Substitutions in a minibinder against a CBS domain-containing protein

The target is a CBS domain-containing protein from the TACK group.

Target sequence: MALIPESEDELEDLKIRVSEVMTPNLISVEPSVSVADVAETMDRHGIGSVLVRKDEKIIGIITERDIIKRCVAKIRDRLPREVKAEEIMTRDLITISGDSDIFEAAKMMSEYDIRRLIVVNSSGKPIGIISMKDILREAPHIWFILSERLRMAKSPRGALSLI

Starting binder sequence: SIVAEILEAIVILLKPPYFFLGMDPDDDAALRRAESLLENGEFDEDDEEDFELVEMLLERGMSKQQEAMEVIRNSQ

Predicted structure:
């Protein structure tokens, strides 16, 4: 059934919200756990990044790349089990609302030259992570939505000529 | 405007890191034209050439997305 939208509110329904695409589970570790424990957590959950949480607050993020370049390659006098997560984590977290349009997430990732955003709800509570990979996975759906939005924006002027 | 928002989304998607297939020079010139119109606030959805730019970039993006999906499918 293909109904033509009657208003701009129906056109707004053709957006993809960040919360619809994000990874909703927030795997986190305490700041004092070892980098070895961080790596084990990544392996066990099949994920490439984990959050660092202290007192219910996200204070950092660690990626597989961070483990390689900041621990294994850089710290040569200690084993990964002797290095704390907080020593290698990235502290400058950038957030986006789960209600934001996915295009705002893509724009922010480009502007800040980052590959992931922390997704928050209306009260600022973390509810997930959206990544570049998530956006790429949704690309066919995104292009379809854009195509439908353009068709509907064109419809008031050209609909009769197509019949 | 809704059409300007669509163009902005197209521009985002046709640039790294979301676009990994190569663009030919004509497509790249069209993308830069679109960026200029958006940045300067000069995009006019009632201008035939501006509207055609949106339609052309959308069609190229959808075509490139289909090509990308075939590459991924064939690599499995």
């Amino acid at each position: 059934m293909a109904l033509i939208p009657e208003s701009e509110d129906e056109l707004e329904d053709l957006k993809i919200r960040v919360s619809e695409v994000m990874t909703p589970n927030l795997i986190s570790v305490e700041p004092s756990v070892s980098v070895a424990d961080v790596a084990e957590t990544m392996d066990r959950h099949g994920i490439g990044s984990v959050l660092v949480r202290k007192d219910e607050k996200i204070i950092g993020i660690i990626t597989e790349r961070d483990i390689i370049k900041r621990c294994v390659a850089k710290i040569r006098d200690r084993l990964p089990r002797e290095v704390k997560a907080e020593e290698i984590m990235t502290r400058d977290l950038i957030t986006i609302s789960g209600d934001s349009d996915i295009f705002e997430a893509a724009k922010m990732m480009s502007e800040y030259d980052i590959r992931r955003l922390i997704v928050v709800n209306s009260s600022g509570k973390p509810i997930g992570i959206i990544s570049m990979k998530d956006i790429l996975r949704e690309a066919p759906h995104i292009w379809f939505i854009l195509s439908e939005r353009l068709r509907m924006a064109k419809s008031p002027r050209g609909a009769l000529s197509l019949i | 405007s809704i059409v300007a928002e669509i163009l902005e989304a197209i521009v985002i998607l046709l640039k790294p890191p979301y676009f990994f297939l190569g663009m030919d020079p004509d497509d790249d010139a069209a993308l830069r034209r679109a960026e200029s119109l958006l940045e300067n606030g000069e995009f006019d959805e009632d201008d035939e050439e501006d509207f055609e730019l949106v339609e052309m970039l959308l069609e190229r993006g959808m075509s490139k997305q289909q090509e990308a999906m075939e590459v991924i499918r064939n690599s499995q």

All structures and outcomes here are computed predictions, not laboratory measurements.

How does the starting binder fare with L14V+Q65F? It is predicted to bind far more weakly, so the starting design remains the parent sequence. Binder L14 in helix 1 lies against target W143, and Q65 in helix 3 meets target A139, P140 and W143. The variant cannot be placed reliably, and neither substitution can be blamed alone.

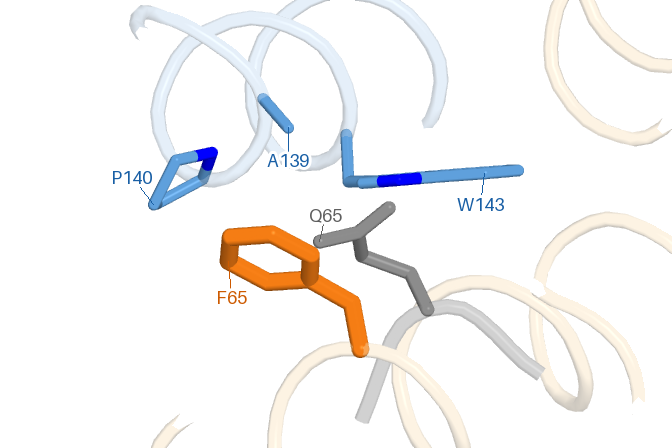
Q65F beside target A139, P140 and W143, with the old side chain gray, the new one orange and target residues blue. These views use one predicted model apiece and draw its polar contacts as dashes; the text counts only contacts that most of the models share.

What does V54R do in helix 3? The variant is far inferior by the score and is dropped. Binder V54 rests on target L150, whereas the arginine version has no dependable pose. A long, charged side chain probably suits this nonpolar contact poorly.

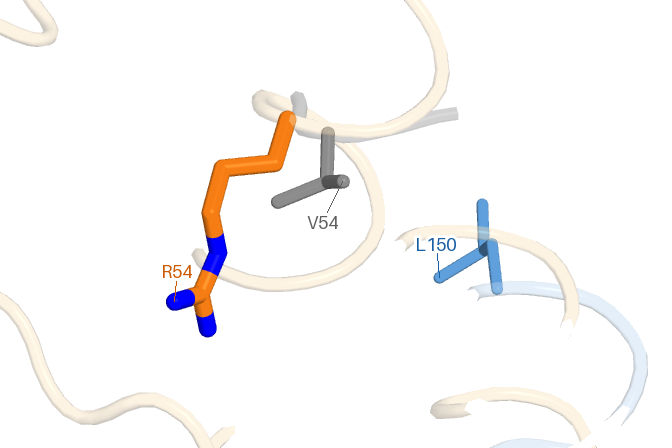
V54R near target L150, with the variant laid onto the earlier pose.

What follows from I12Y+G61P? Predicted binding is much weaker, and the parent sequence stands. Binder I12 in helix 1 contacts target A106 and K107, while G61 in helix 3 grazes target W143. The variant's placement is uncertain. Tyrosine might crowd the interface, or proline might distort the helix.

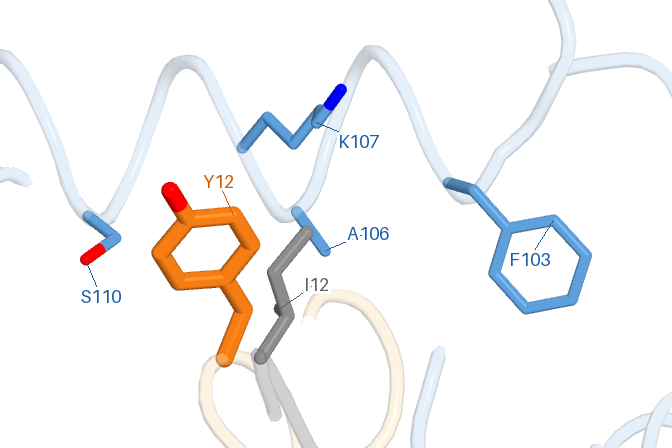
I12Y with target F103, A106, K107 and S110.

How does E45Q, in a binder loop, compare? It is about level by the score and is not kept. Neither side chain makes lasting contact with the target, which may be why removing the charge matters little.

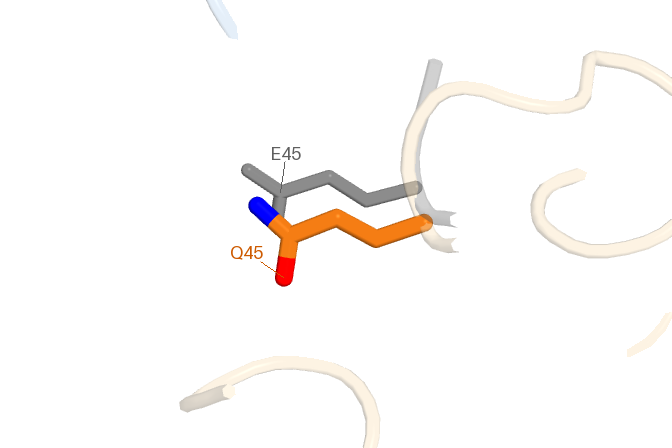
E45Q, with no target residue close enough to draw.

What happens with P16F in helix 1? This variant is predicted to bind more tightly and becomes the parent sequence. Proline has no consistent partner, but phenylalanine nestles among target A106, M109, M132, I135 and L136. Covering this hydrophobic patch plausibly explains the gain. The pose also shifts: binder Q65 gains hydrogen bonds to target W143 and the L136 backbone, while binder E8 loses its salt bridge to target K107.

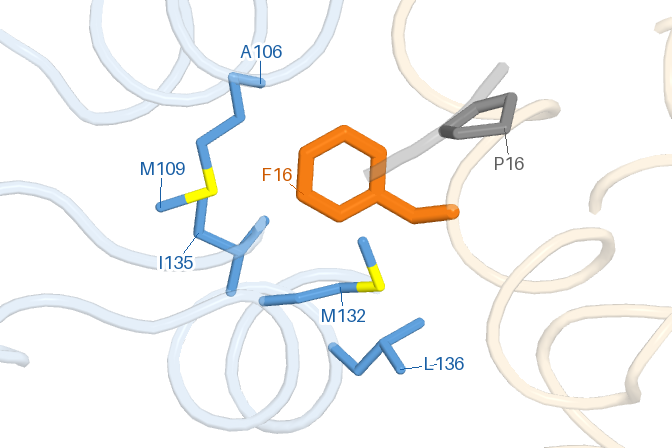
P16F among target A106, M109, M132, I135 and L136, with the old binder laid onto the new pose.

Where does I10W, also in helix 1, leave the design? It is far inferior by the score, so isoleucine stays. Binder I10 leans on target W143, and with tryptophan no reliable arrangement emerges. The larger ring may simply lack room.

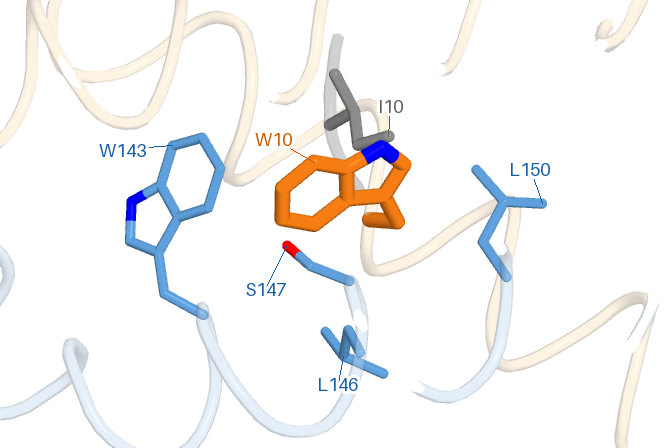
I10W beside target W143, L146, S147 and L150.

What is the effect of L13T+E55F? The variant is predicted to bind much more weakly and is set aside. Binder L13 in helix 1 contacts target F103, I142 and W143, and the smaller, more polar threonine loses F103. In helix 3, F55 keeps the contact with target L150 but cannot make glutamate's salt bridge to target K154. Either loss could matter, despite a new salt bridge between binder D46 and target R157.

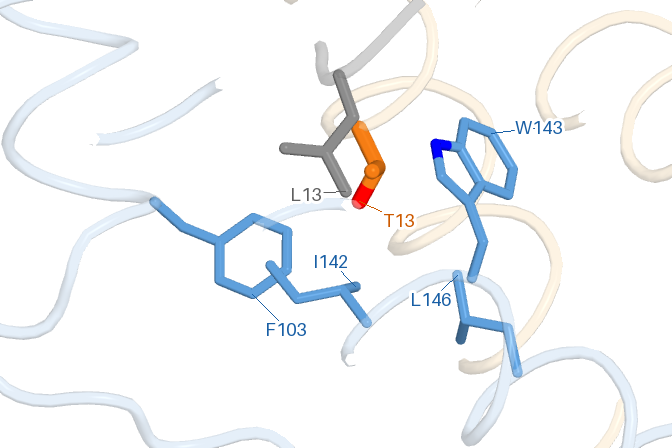
L13T with target F103, I142, W143 and L146.

How does F19W in helix 1 turn out? Predicted binding is essentially unchanged, and the parent sequence stays. Binder F19 touches target M132, and tryptophan reaches target S110 as well. The added aromatic surface apparently offers little here.

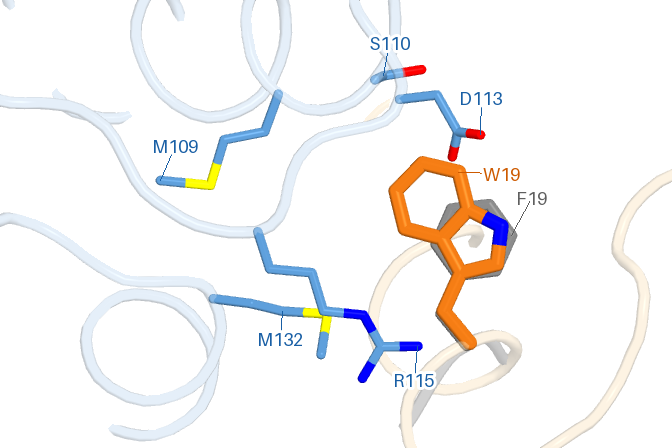
F19W near target M109, S110, D113, R115 and M132.

What comes of L13D+F20M in helix 1? By the score the pair is far inferior, and it is discarded. Binder L13 faces target F103, I142 and W143, and F20 lies on target K133 and L136. The variant has no trustworthy pose. Burying aspartate's charge among nonpolar residues is a likely cost, though this round does not isolate it.

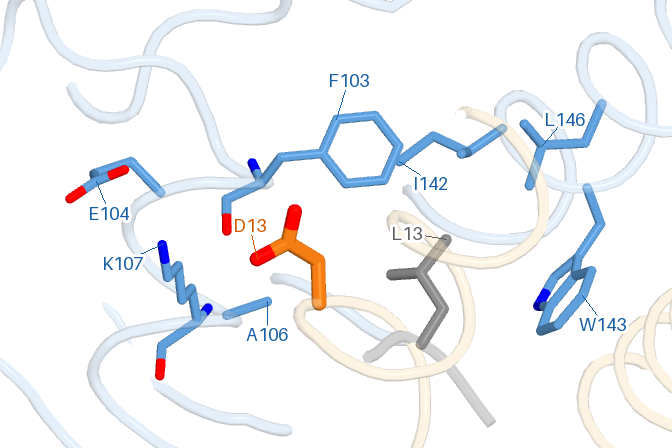
L13D near target F103, I142, W143 and L146, with the variant laid onto the earlier pose.

How does the binder respond to L14F+G61K? It is predicted to bind far more weakly, and neither substitution is kept. Binder L14 and G61 both only brush target W143, and the variant cannot be positioned with confidence. Larger side chains might crowd that tryptophan, but such light contacts do not settle the cause.

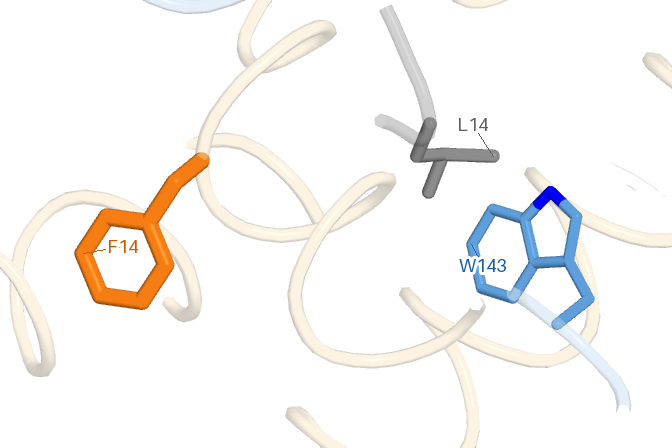
L14F beside target W143, with the variant laid onto the earlier pose.

What does F19N bring? The result is superior by the score, and N19 joins F16 in the parent sequence. A nonpolar contact with target M132 gives way to a hydrogen bond with target S110. Binder F20 now meets target M132 and hydrogen-bonds through its backbone to target R115, and binder E8 regains its salt bridge, though Q65 loses its bond to target L136. Since tryptophan gains nothing at position 19, a small polar group seems to suit it better than bulk.

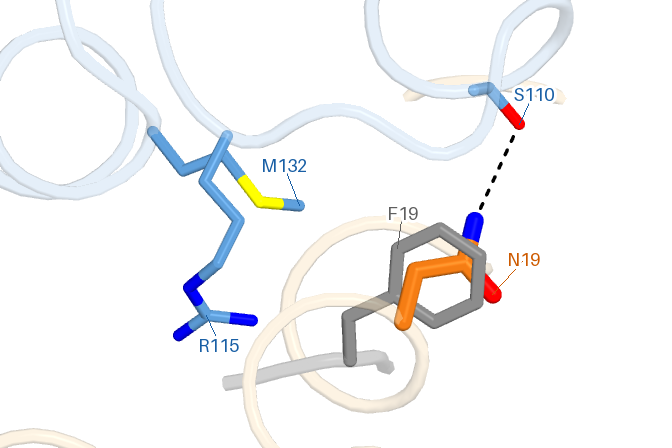
F19N with target S110, R115 and M132.

How does I12W+L13V compare with this parent sequence? It is predicted to bind much more weakly and is dropped. Binder W12 keeps target K107 but loses A106, while V13 retains target I142 and W143 and adds F103. The binder's E8 salt bridge and F20 backbone hydrogen bond both disappear. The reshaped pair may seat helix 1 less well.

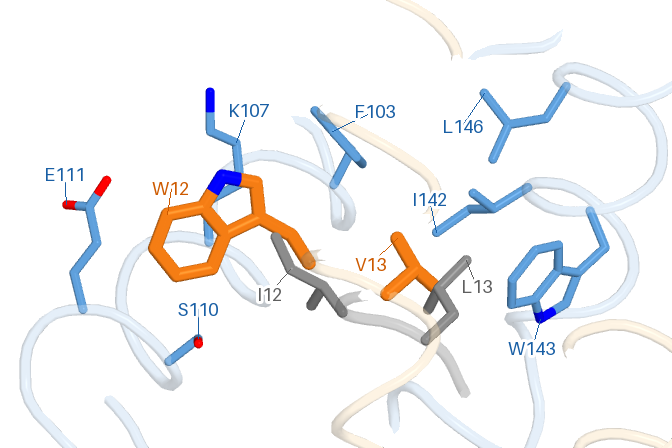
I12W+L13V near target F103, K107, I142 and W143.

What results from P17A in helix 1? It is inferior by the score and is not adopted. Binder P17 sits against target L136, which alanine hardly reaches. Other contacts rearrange, with binder N19 replacing the F20 backbone as the partner of target R115. Reduced nonpolar contact may explain the decline.

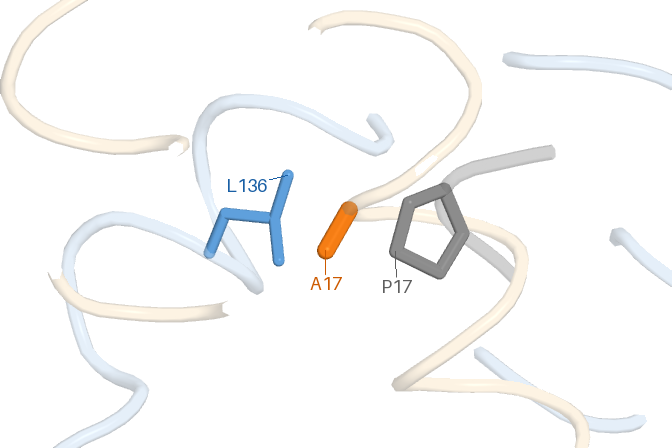
P17A beside target L136.

What about I12P? This binder is predicted to bind far more weakly, leaving the parent sequence in place. Binder I12 contacts target A106 and K107, but the proline variant finds no convincing pose. Proline lacks the backbone hydrogen that a helix uses for bonding, so it may disrupt helix 1 here.

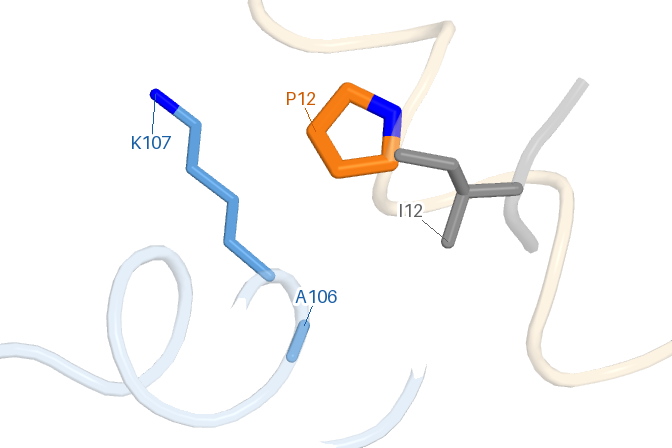
I12P with target A106 and K107.

How does I2F+P17I in helix 1 fare? The variant is predicted to bind more tightly, and both substitutions enter the parent sequence. Binder I2 only skims target A153, whereas F2 lies against target E10, L11 and R149. Binder position 17 switches from target L136 to W143, a suitable partner for isoleucine, and Q65 recovers its hydrogen bond to the target L136 backbone. This round cannot divide the credit.

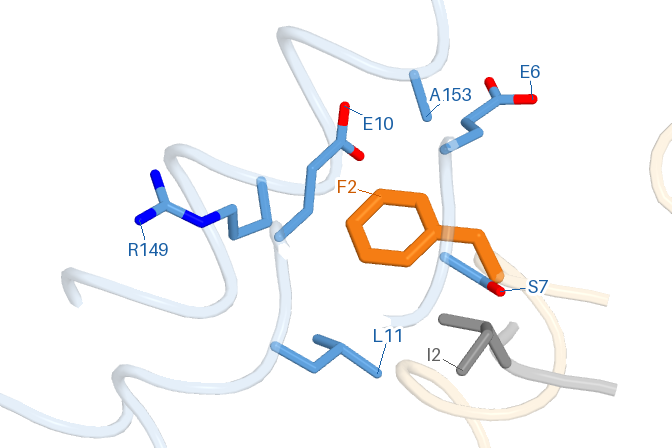
I2F near target E10, L11, R149 and A153.

What changes with F2Q+L14V? The design is about equal by the score, and the pair is not carried forward. Binder Q2 makes only glancing contact with target D9 and R149, while V14, like leucine, grazes target W143. Unless the effects cancel, F2 is dispensable, which hints that P17I matters more in the preceding round. Similar reasoning casts suspicion on Q65F in the first round, although the parent sequence differs.

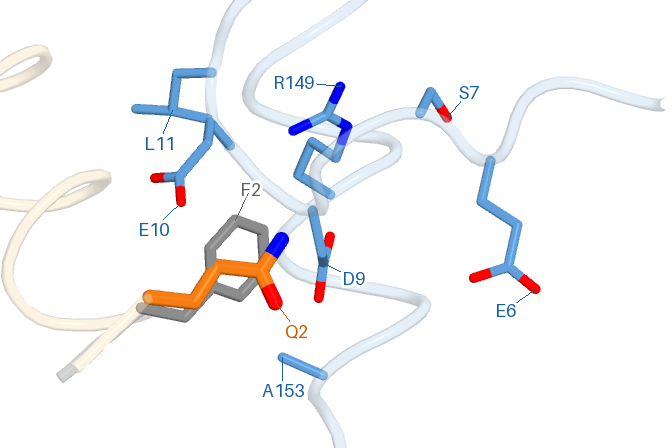
F2Q near target D9, E10, L11 and R149.

What does L58H do in helix 3? It is predicted to bind about as tightly, so leucine stays. Histidine preserves the contacts with target W143, L146 and S147, adds L150, and hydrogen-bonds to S147. The cost of burying a polar ring may offset these additions.

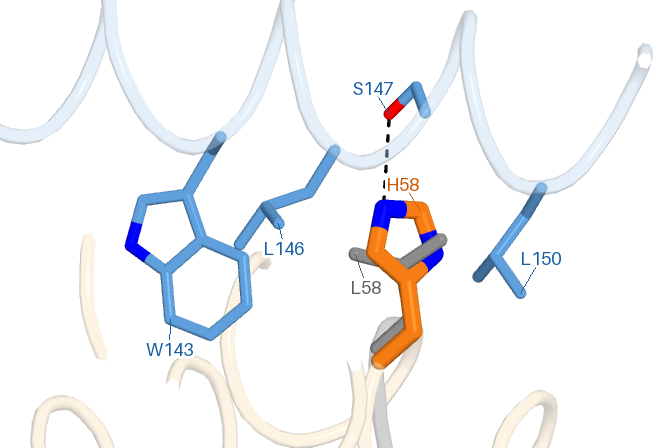
L58H among target W143, L146, S147 and L150.

How does I10T+L13W turn out? It is inferior by the score and is not retained. Binder T10 still meets target W143, and W13 adds target I102, I135 and A139 to leucine's partners, while binder F2 loses target E10. The wider contacts do not explain the decline, which could come from either substitution.

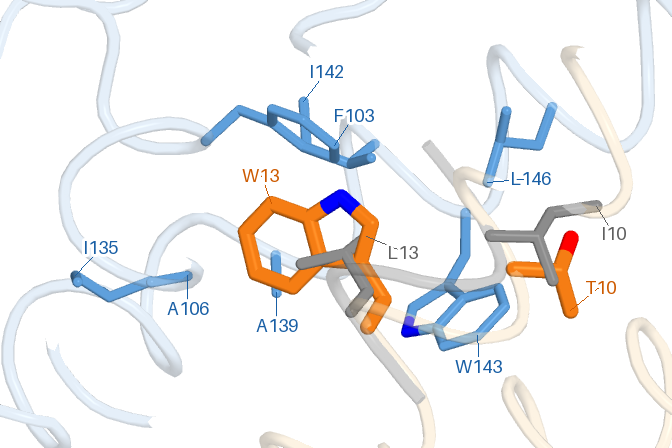
I10T+L13W with target F103, I135, A139, I142 and W143.

The best design overall carries I2F+P16F+P17I+F19N. It is predicted to bind far more tightly than the starting binder, and its interface is modelled with confidence.

Final binder sequence: SFVAEILEAIVILLKFIYNFLGMDPDDDAALRRAESLLENGEFDEDDEEDFELVEMLLERGMSKQQEAMEVIRNSQ

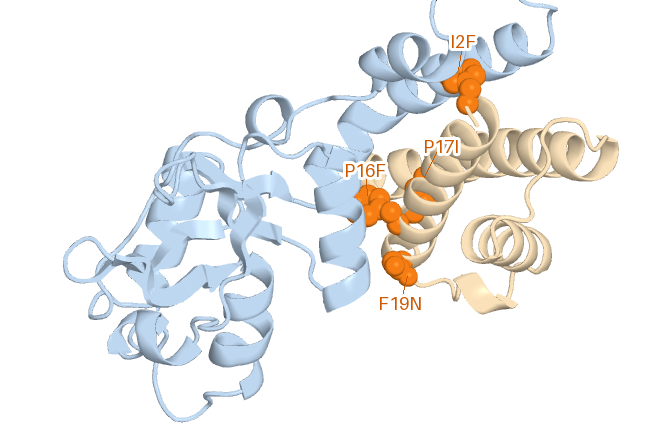
The whole final complex, with the target pale blue, the binder pale orange and the side chains that differ from the start as orange spheres.

The predictions favor a binder that covers this target's nonpolar helical surface with helices 1 and 3. In helix 1, that means phenylalanine at 16 for the patch around target M109, M132 and I135, and aliphatic side chains at 10, 12, 13 and 17 around target F103 and W143. A small hydrogen-bonding residue at 19 suits target S110. In helix 3, the best design keeps V54 against target L150, an acidic E55 opposite target K154, and Q65 hydrogen-bonded to target W143 and the L136 backbone. Binder positions 2, 45 and 58 appear more tolerant.

The predictions disfavor tryptophan at binder position 10, proline at 12, alanine at 17 and arginine at 54. Replacing binder L13, G61 or Q65 also looks risky, although that evidence comes only from paired substitutions.